Engineer: The target is a HAD family hydrolase from Enterococcaceae.

Target sequence: MIKTVLFDVDGTILDTEFVMIKSLQKTLKEEKNLDVPEENLEYILGIPGKKAIERYSSSGEEVDKLHACWSENVKQYSHLATLFPQVEEALTKLKENEIQIGIVTSKTNEEMENEFEHFGLSKLFDISVTASDTTKHKPNPEPILYALNKLGSLPEETIYIGDSIYDMHSSQSAGAKFALAKWGAKENPLFSSADIRLETPLEILQHLK

Starting binder sequence: SPRYAGGLDKEEADEVAVRVERIILRAYADDEFEEPARKLRDVMREFGVTPDHVRELLAPYFDDEFADNLDRGLEIAAR

Structure prediction before any mutation:
């Protein structure tokens, strides 16, 4: 029986696709003087960032430089992320079912304040654990274990919902189940060990027993 | 029928990707690459693949942080 559900933020609660496209568009304008329409950048979704940059680069050194610029521009656009559909409803229904819910994120306290708080969802969570709260980070289990300790929760009664291999390893190493948020992740062989695969946030309600 | 890096079929390519991912994430989590590098060598010998084949096999799936840790592990494994 599940009593606790923990969530990643980026790629699970927050949809960052617009952020990634806009920040790359800005990078190409600033560094290459290219005016690339947004629709021509949709190919970047679901592939590694350095691989996405290769078509605009003439060397491995330029790939690294452009990628660094892109990463910096992502920070400038992070506040434009949106909520994935059904996330707020799923959180509300979990609370109605007396499930403890928490955040365990690689964002810092500052990033959460700047990028998450304006959605008004923080009041639904029983805890938020950020990169500022722990010494070791995902894929290490420490952030998950920290959250569980604060909540008084057992790992075997806990599901962690995330979109990355780091989320999977961190949660499973902590002894919790990992649920893949397919709305934010691309399925691939690396997720073969995921305990649960969710097509929508509301599907978590089917996994509470 | 499609072939992947090192002449692998899809099932073999997927198995290599999964095993290498587990090795690298554990190395990254523990910040210890010596024993994981030996495991990488074992996987590469079992499937007859080189470090470059491994990079190509995982390229579709990994982010930059994983890529950096993979390179570190493969570099040590090649010694």
């Amino acid at each position: 029986m599940i009593k606790t559900v923990l969530f990643d933020v980026d790629g699970t609660i927050l949809d960052t696709e617009f952020v990634m496209i806009k920040s790359l568009q800005k990078t190409l304008k600033e560094e290459k003087n290219l005016d690339v329409p947004e629709e021509n950048l949709e190919y970047i979704l679901g592939i590694p960032g350095k691989k996405a940059i290769e078509r605009y680069s003439s060397s491995g050194e330029e790939v690294d430089k452009l990628h660094a610029c892109w990463s910096e521009n992502v920070k400038q656009y992070s506040h434009l992320a949106t909520l994935f559909p059904q996330v707020e409803e799923a959180l509300t229904k979990l609370k109605e079912n007396e499930i403890q819910i928490g955040i365990v994120t690689s964002k810092t306290n500052e990033e959460m304040e700047n990028e998450f708080e304006h959605f008004g969802l923080s009041k639904l969570f029983d805890i938020s654990v950020t990169a500022s709260d722990t010494t070791k980070h995902k894929p290490n289990p420490e952030p998950i274990l920290y959250a569980l300790n604060k909540l008084g929760s057992l790992p075997e009664e806990t599901i962690y919902i995330g979109d990355s291999i780091y989320d999977m390893h961190s949660s499973q190493s902590a002894g919790a189940k990992f649920a893949l948020a397919k709305w934010g992740a691309k399925e691939n062989p690396l997720f073969s060990s995921a305990d649960i695969r969710l097509e929508t946030p509301l599907e978590i309600l089917q996994h509470l027993k | 029928s499609p072939r992947y890096a090192g002449g692998l079929d899809k099932e073999e390519a997927d198995e290599v990707a999964v095993r290498v991912e587990r090795i690298i994430l554990r190395a990254y989590a523990d910040d210890e690459f010596e024993e994981p590098a030996r495991k990488l060598r074992d996987v590469m010998r079992e499937f007859g693949v080189t470090p470059d084949h491994v990079r190509e096999l995982l390229a579709p799936y990994f982010d930059d942080e994983f890529a950096d840790n993979l390179d570190r592990g493969l570099e040590i494994a090649a010694r």

Analyst: All structures and binding effects here are model predictions, so experiments might show something different.

Engineer: What does the swap Glu21Ser do in the binder's first helix?

Analyst: It is predicted to improve binding greatly, making this candidate the current lead. Both side chains contact target Leu190, but the small, uncharged serine may let the helix settle better beside that nonpolar residue. Binder Arg22 gains a hydrogen bond to target Ser193, and binder Leu25 and Ala29 add contacts with target Pro139 and Asn140, respectively, though some interactions with target Tyr166 and His67 disappear.

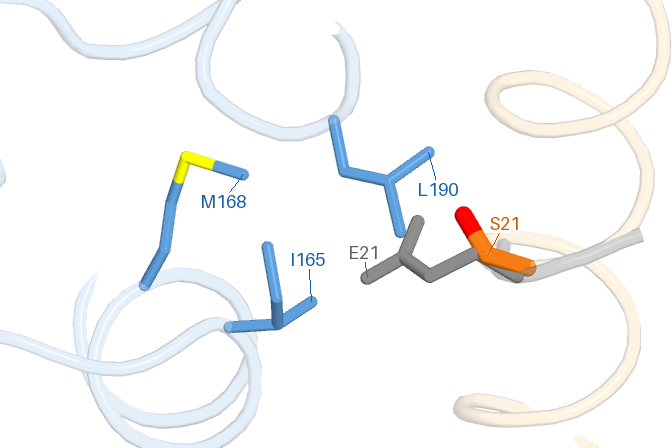
Glu21Ser, with the old side chain gray, the new one orange, and target Ile165, Met168 and Leu190 blue. Throughout, dashed lines are the polar contacts of just the one model drawn; the discussion ignores those that don't recur across predictions.

Engineer: And Leu25Ala, one turn along?

Analyst: That candidate comes out far behind in the prediction. Leucine spans target Pro139, Tyr166 and His169, whereas alanine reaches only His169. The binder shifts and its Ala29 loses hold of target Pro139 and Asn140, suggesting that leucine's nonpolar bulk anchors the helix.

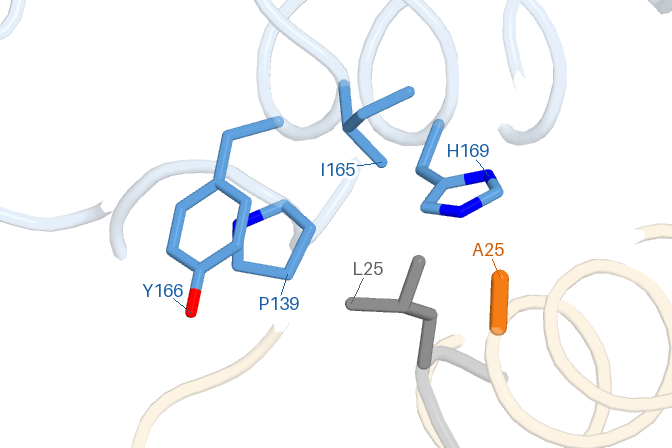
Leu25Ala with target Pro139, Ile165, Tyr166 and His169.

Engineer: What about Lys10Arg in helix 1 with Ala59Ile in helix 3?

Analyst: The pair is predicted to impair binding. Neither position consistently touches the target, before or after, yet the binder moves and loses contacts with target Ile165, Pro189 and Leu190. The effect looks indirect and cannot be assigned to either swap.

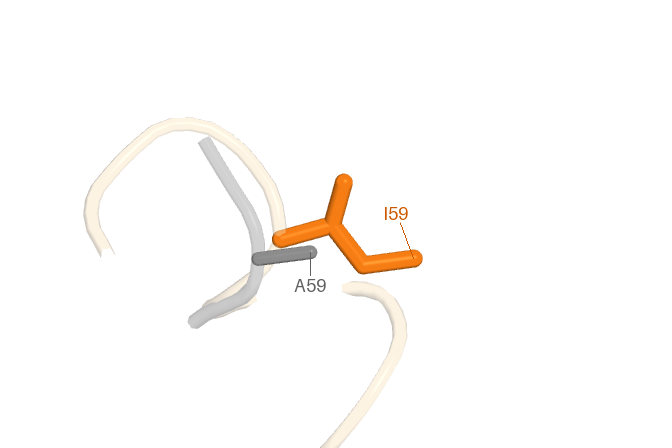
Ala59Ile, with the old binder overlaid on the new pose and no target residue near enough to draw.

Engineer: How does Leu25Ile compare with the current lead?

Analyst: It is predicted to bind far worse. Leucine's contacts with target Pro139, Tyr166 and His169 give way to a complex too uncertain to interpret. Isoleucine is equally large but branches nearer the backbone, so shape probably matters as well as bulk.

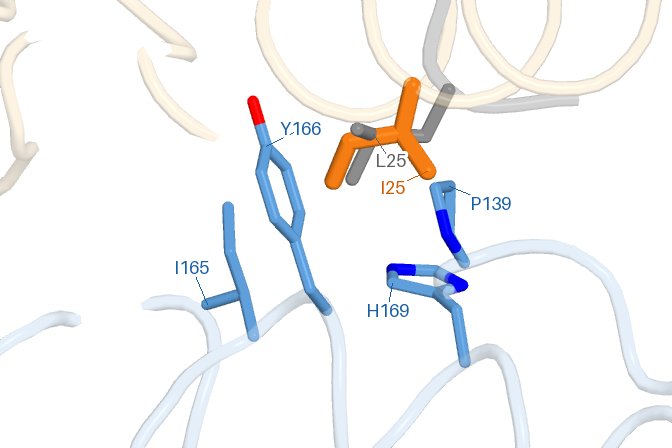
Leu25Ile with target Pro139, Ile165, Tyr166 and His169.

Engineer: And Ala29Ser in helix 1 with Tyr61Ile in a binder loop?

Analyst: Together they are predicted to be very damaging. Serine keeps the contact with target Pro139 and the backbone hydrogen bond to Asn140, but loses alanine's packing against Asn140. Tyrosine lies against target Asn188, Pro189 and Leu190, while isoleucine only grazes the first two. Either loss could matter.

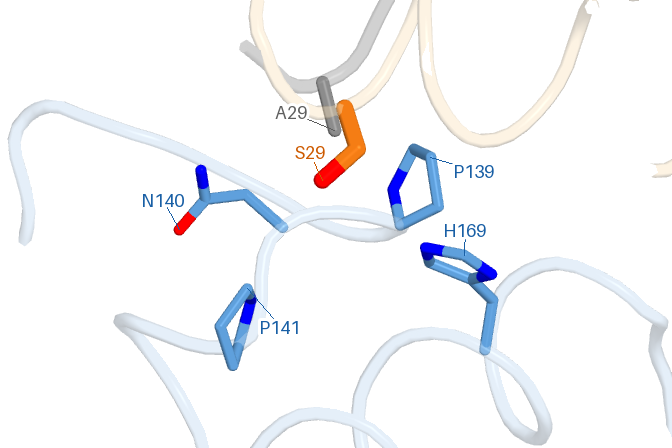
Ala29Ser with target Pro139, Asn140, Pro141 and His169.

Engineer: What happens with Ala17Ile in helix 1?

Analyst: Predicted binding is about unchanged, so the swap is not kept. Alanine skims target Leu190, while isoleucine rests against Pro189. Elsewhere, gains at target Ile165 and Tyr166 may offset losses at Leu190.

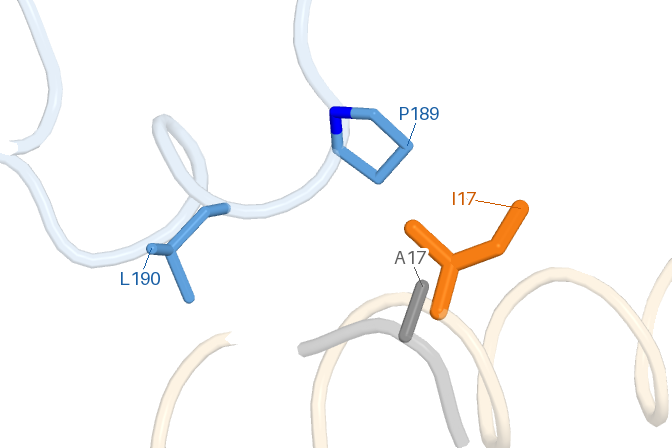
Ala17Ile with target Pro189 and Leu190.

Engineer: What about Ala29Tyr alone?

Analyst: It comes out behind in the prediction. Tyrosine still touches target Asn140 but gives up the backbone hydrogen bond to it and the contact with Pro139. A bulky ring probably prevents the close approach that alanine allows.

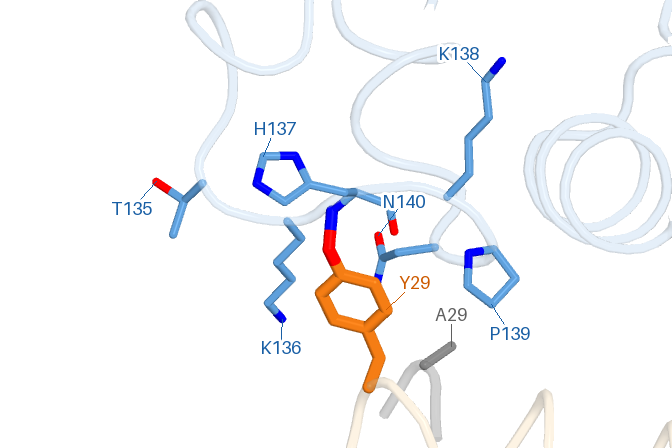
Ala29Tyr with the target stretch from Thr135 to Asn140.

Engineer: And Arg22Ser with Tyr28Trp, both in helix 1?

Analyst: They are predicted to be tolerated, without displacing the current lead. Serine loses arginine's hydrogen bond to target Ser193 and only brushes His169. Tryptophan, like tyrosine, meets target Pro139 and Tyr166, although binder Ala29 loses some packing. The Ser193 bond may be dispensable, unless the swaps compensate for each other.

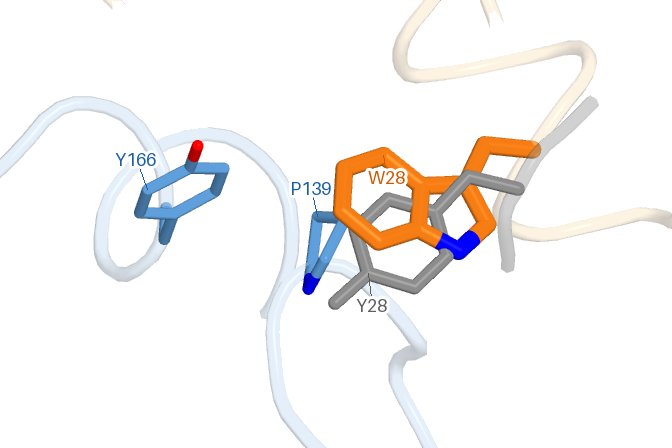
Tyr28Trp with target Pro139 and Tyr166.

Engineer: How does Arg26Asn fare in the same helix?

Analyst: This candidate is predicted to bind worse. Arginine hardly reaches target His169, and asparagine forms a hydrogen bond to it, but binder Tyr61 loses contact with target Leu190. The short side chain may make its bond at the expense of fit elsewhere.

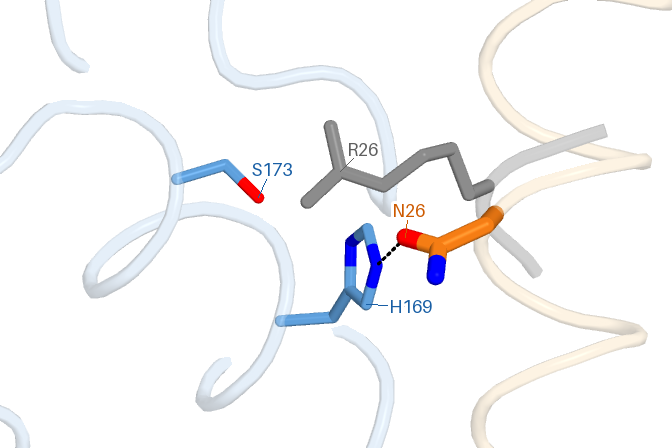
Arg26Asn with target His169 and Ser173.

Engineer: What if Tyr28Trp comes with Tyr61Trp?

Analyst: The prediction puts that pair behind. Position 28 still meets target Pro139 and Tyr166, and position 61 still meets target Asn188, Pro189 and Leu190, so the contacts do not explain it. Tyr28Trp's tolerance in the other pairing casts suspicion on Tyr61Trp without isolating it.

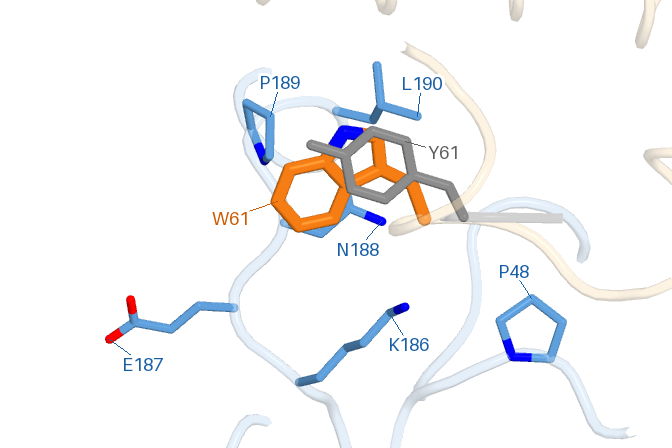
Tyr61Trp with target Pro48 and Lys186 through Leu190.

Engineer: And Asp30Lys in helix 1?

Analyst: It is predicted to impair binding severely. Aspartate lightly touches target Asn140, lysine finds no lasting partner, and binder Ala29 loses its packing against that asparagine. Reversing the charge may disturb local electrostatics, but these small contact changes do not explain so large an effect.

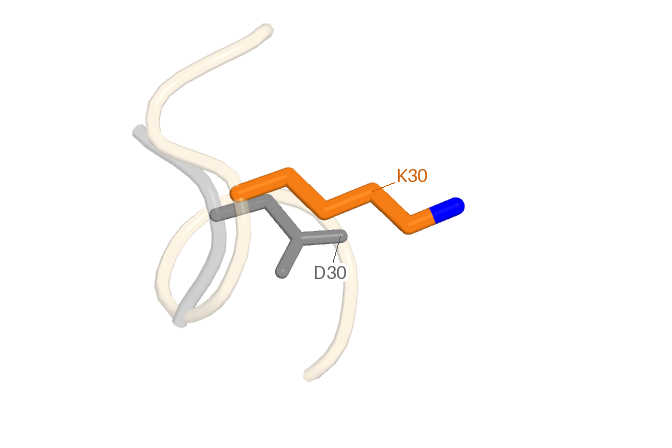
Asp30Lys, with the old binder overlaid on the new pose and no target residue near enough to draw.

Engineer: What does Tyr61Arg do?

Analyst: That swap is predicted to be very damaging. The binder can no longer be placed reliably, so arginine's contacts are unknown. A flexible, charged chain is probably a poor substitute for tyrosine's flat ring against target Asn188, Pro189 and Leu190.

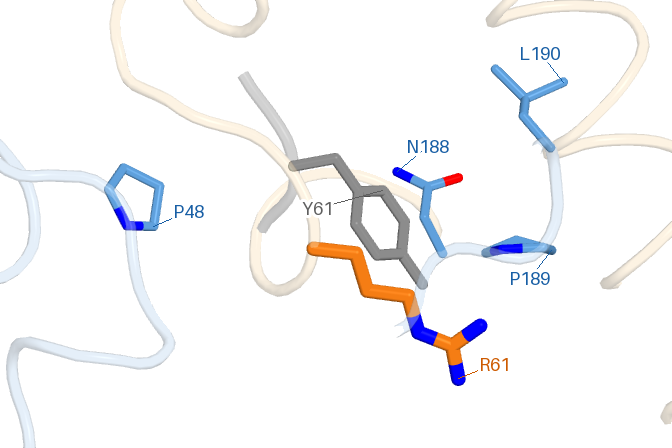
Tyr61Arg with target Pro48, Asn188, Pro189 and Leu190.

Engineer: How about Arg26Gln?

Analyst: It comes out ahead in the prediction and joins Glu21Ser in the current lead. Where arginine only grazes target His169, glutamine both lies against it and hydrogen-bonds to it. Binder Phe66 also gains contact with target Ile165 and a backbone hydrogen bond to Tyr166. Glutamine is one methylene longer than asparagine, which may let the same amide reach the histidine without disturbing other contacts.

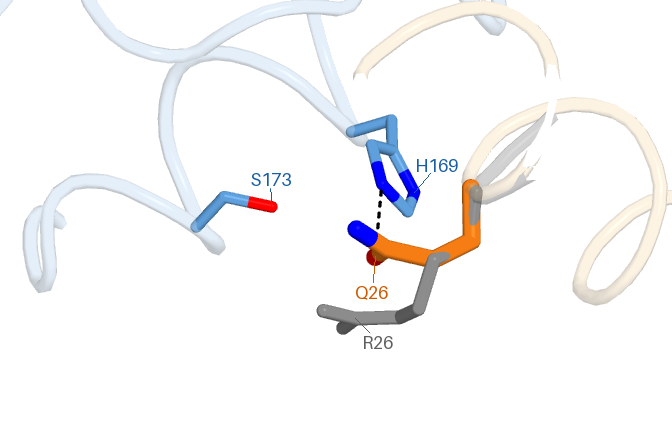
Arg26Gln with target His169 and Ser173.

Engineer: And Ala29Met together with Glu65Leu, which sits in helix 4?

Analyst: The candidate is predicted to bind far worse. Methionine keeps target Pro139 but loses Asn140, including the backbone hydrogen bond, while leucine retains little of glutamate's contact with target Tyr166. Binder Gln26 also lets go of target His169, and new contacts with target Pro48, Glu187 and Asn188 apparently fail to compensate. Crowding at position 29 would agree with Ala29Tyr, though either swap could contribute.

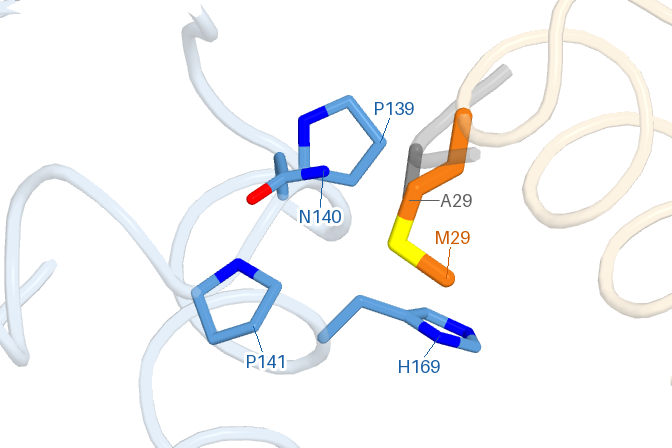
Ala29Met with target Pro139, Asn140, Pro141 and His169.

Engineer: What about Tyr28Met with the loop swap Phe62Ile?

Analyst: They are predicted to be advantageous, and both enter the current lead. Methionine keeps tyrosine's contacts with target Pro139 and Tyr166, so a ring seems unnecessary there. Isoleucine, like phenylalanine, just brushes target Pro48, and it also skims Leu190. Binder Leu58 now settles against that same leucine. Nonpolar fit may improve, but neither swap can take the credit alone.

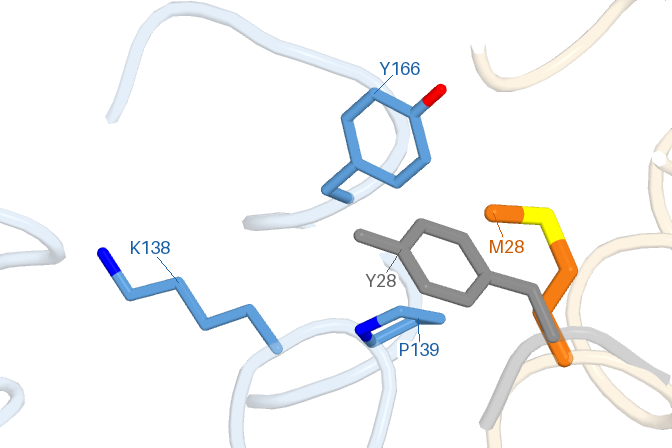
Tyr28Met with target Lys138, Pro139 and Tyr166.

Engineer: Which candidate is best overall?

Analyst: The one carrying Glu21Ser, Arg26Gln, Tyr28Met and Phe62Ile. It is predicted to bind far better than the start, with a confidently modelled interface.

Its sequence: SPRYAGGLDKEEADEVAVRVSRIILQAMADDEFEEPARKLRDVMREFGVTPDHVRELLAPYIDDEFADNLDRGLEIAAR

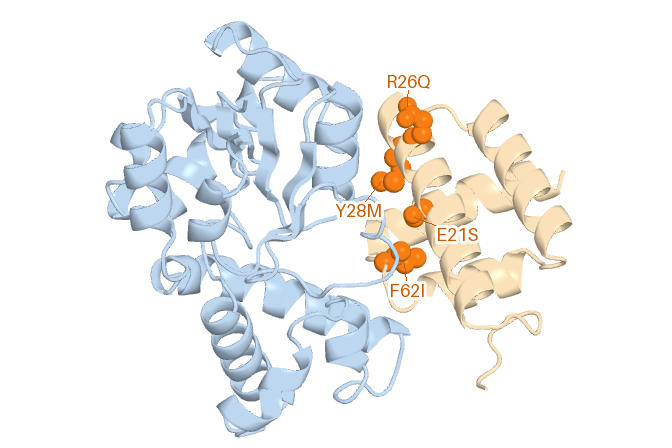
The final complex, with the target pale blue, the binder pale orange and side chains that differ from the start as orange spheres.

Engineer: What does this target want from a binder?

Analyst: The predictions favor a first helix that fits closely. That means small serine at 21 beside target Leu190, leucine at 25 across target Pro139, Ile165, Tyr166 and His169, and glutamine at 26 reaching that histidine. Alanine at 29 brings the backbone up to target Asn140. Position 28 appears more accommodating, with methionine favored when paired with isoleucine at 62.

Beyond that helix, they favor binder Tyr61 against target Asn188, Pro189 and Leu190, a patch also held by binder Asp14, Val18 and Leu58. Binder Asp63 and the backbone of Phe66 supply hydrogen bonds to target Tyr166.

They disfavor shrinking binder Leu25 or moving its branch point, shortening the amide at 26, adding bulk at 29, and placing lysine at 30 or arginine at 61. Isoleucine and tryptophan at 61 also look unfavorable, though each appears only alongside another swap.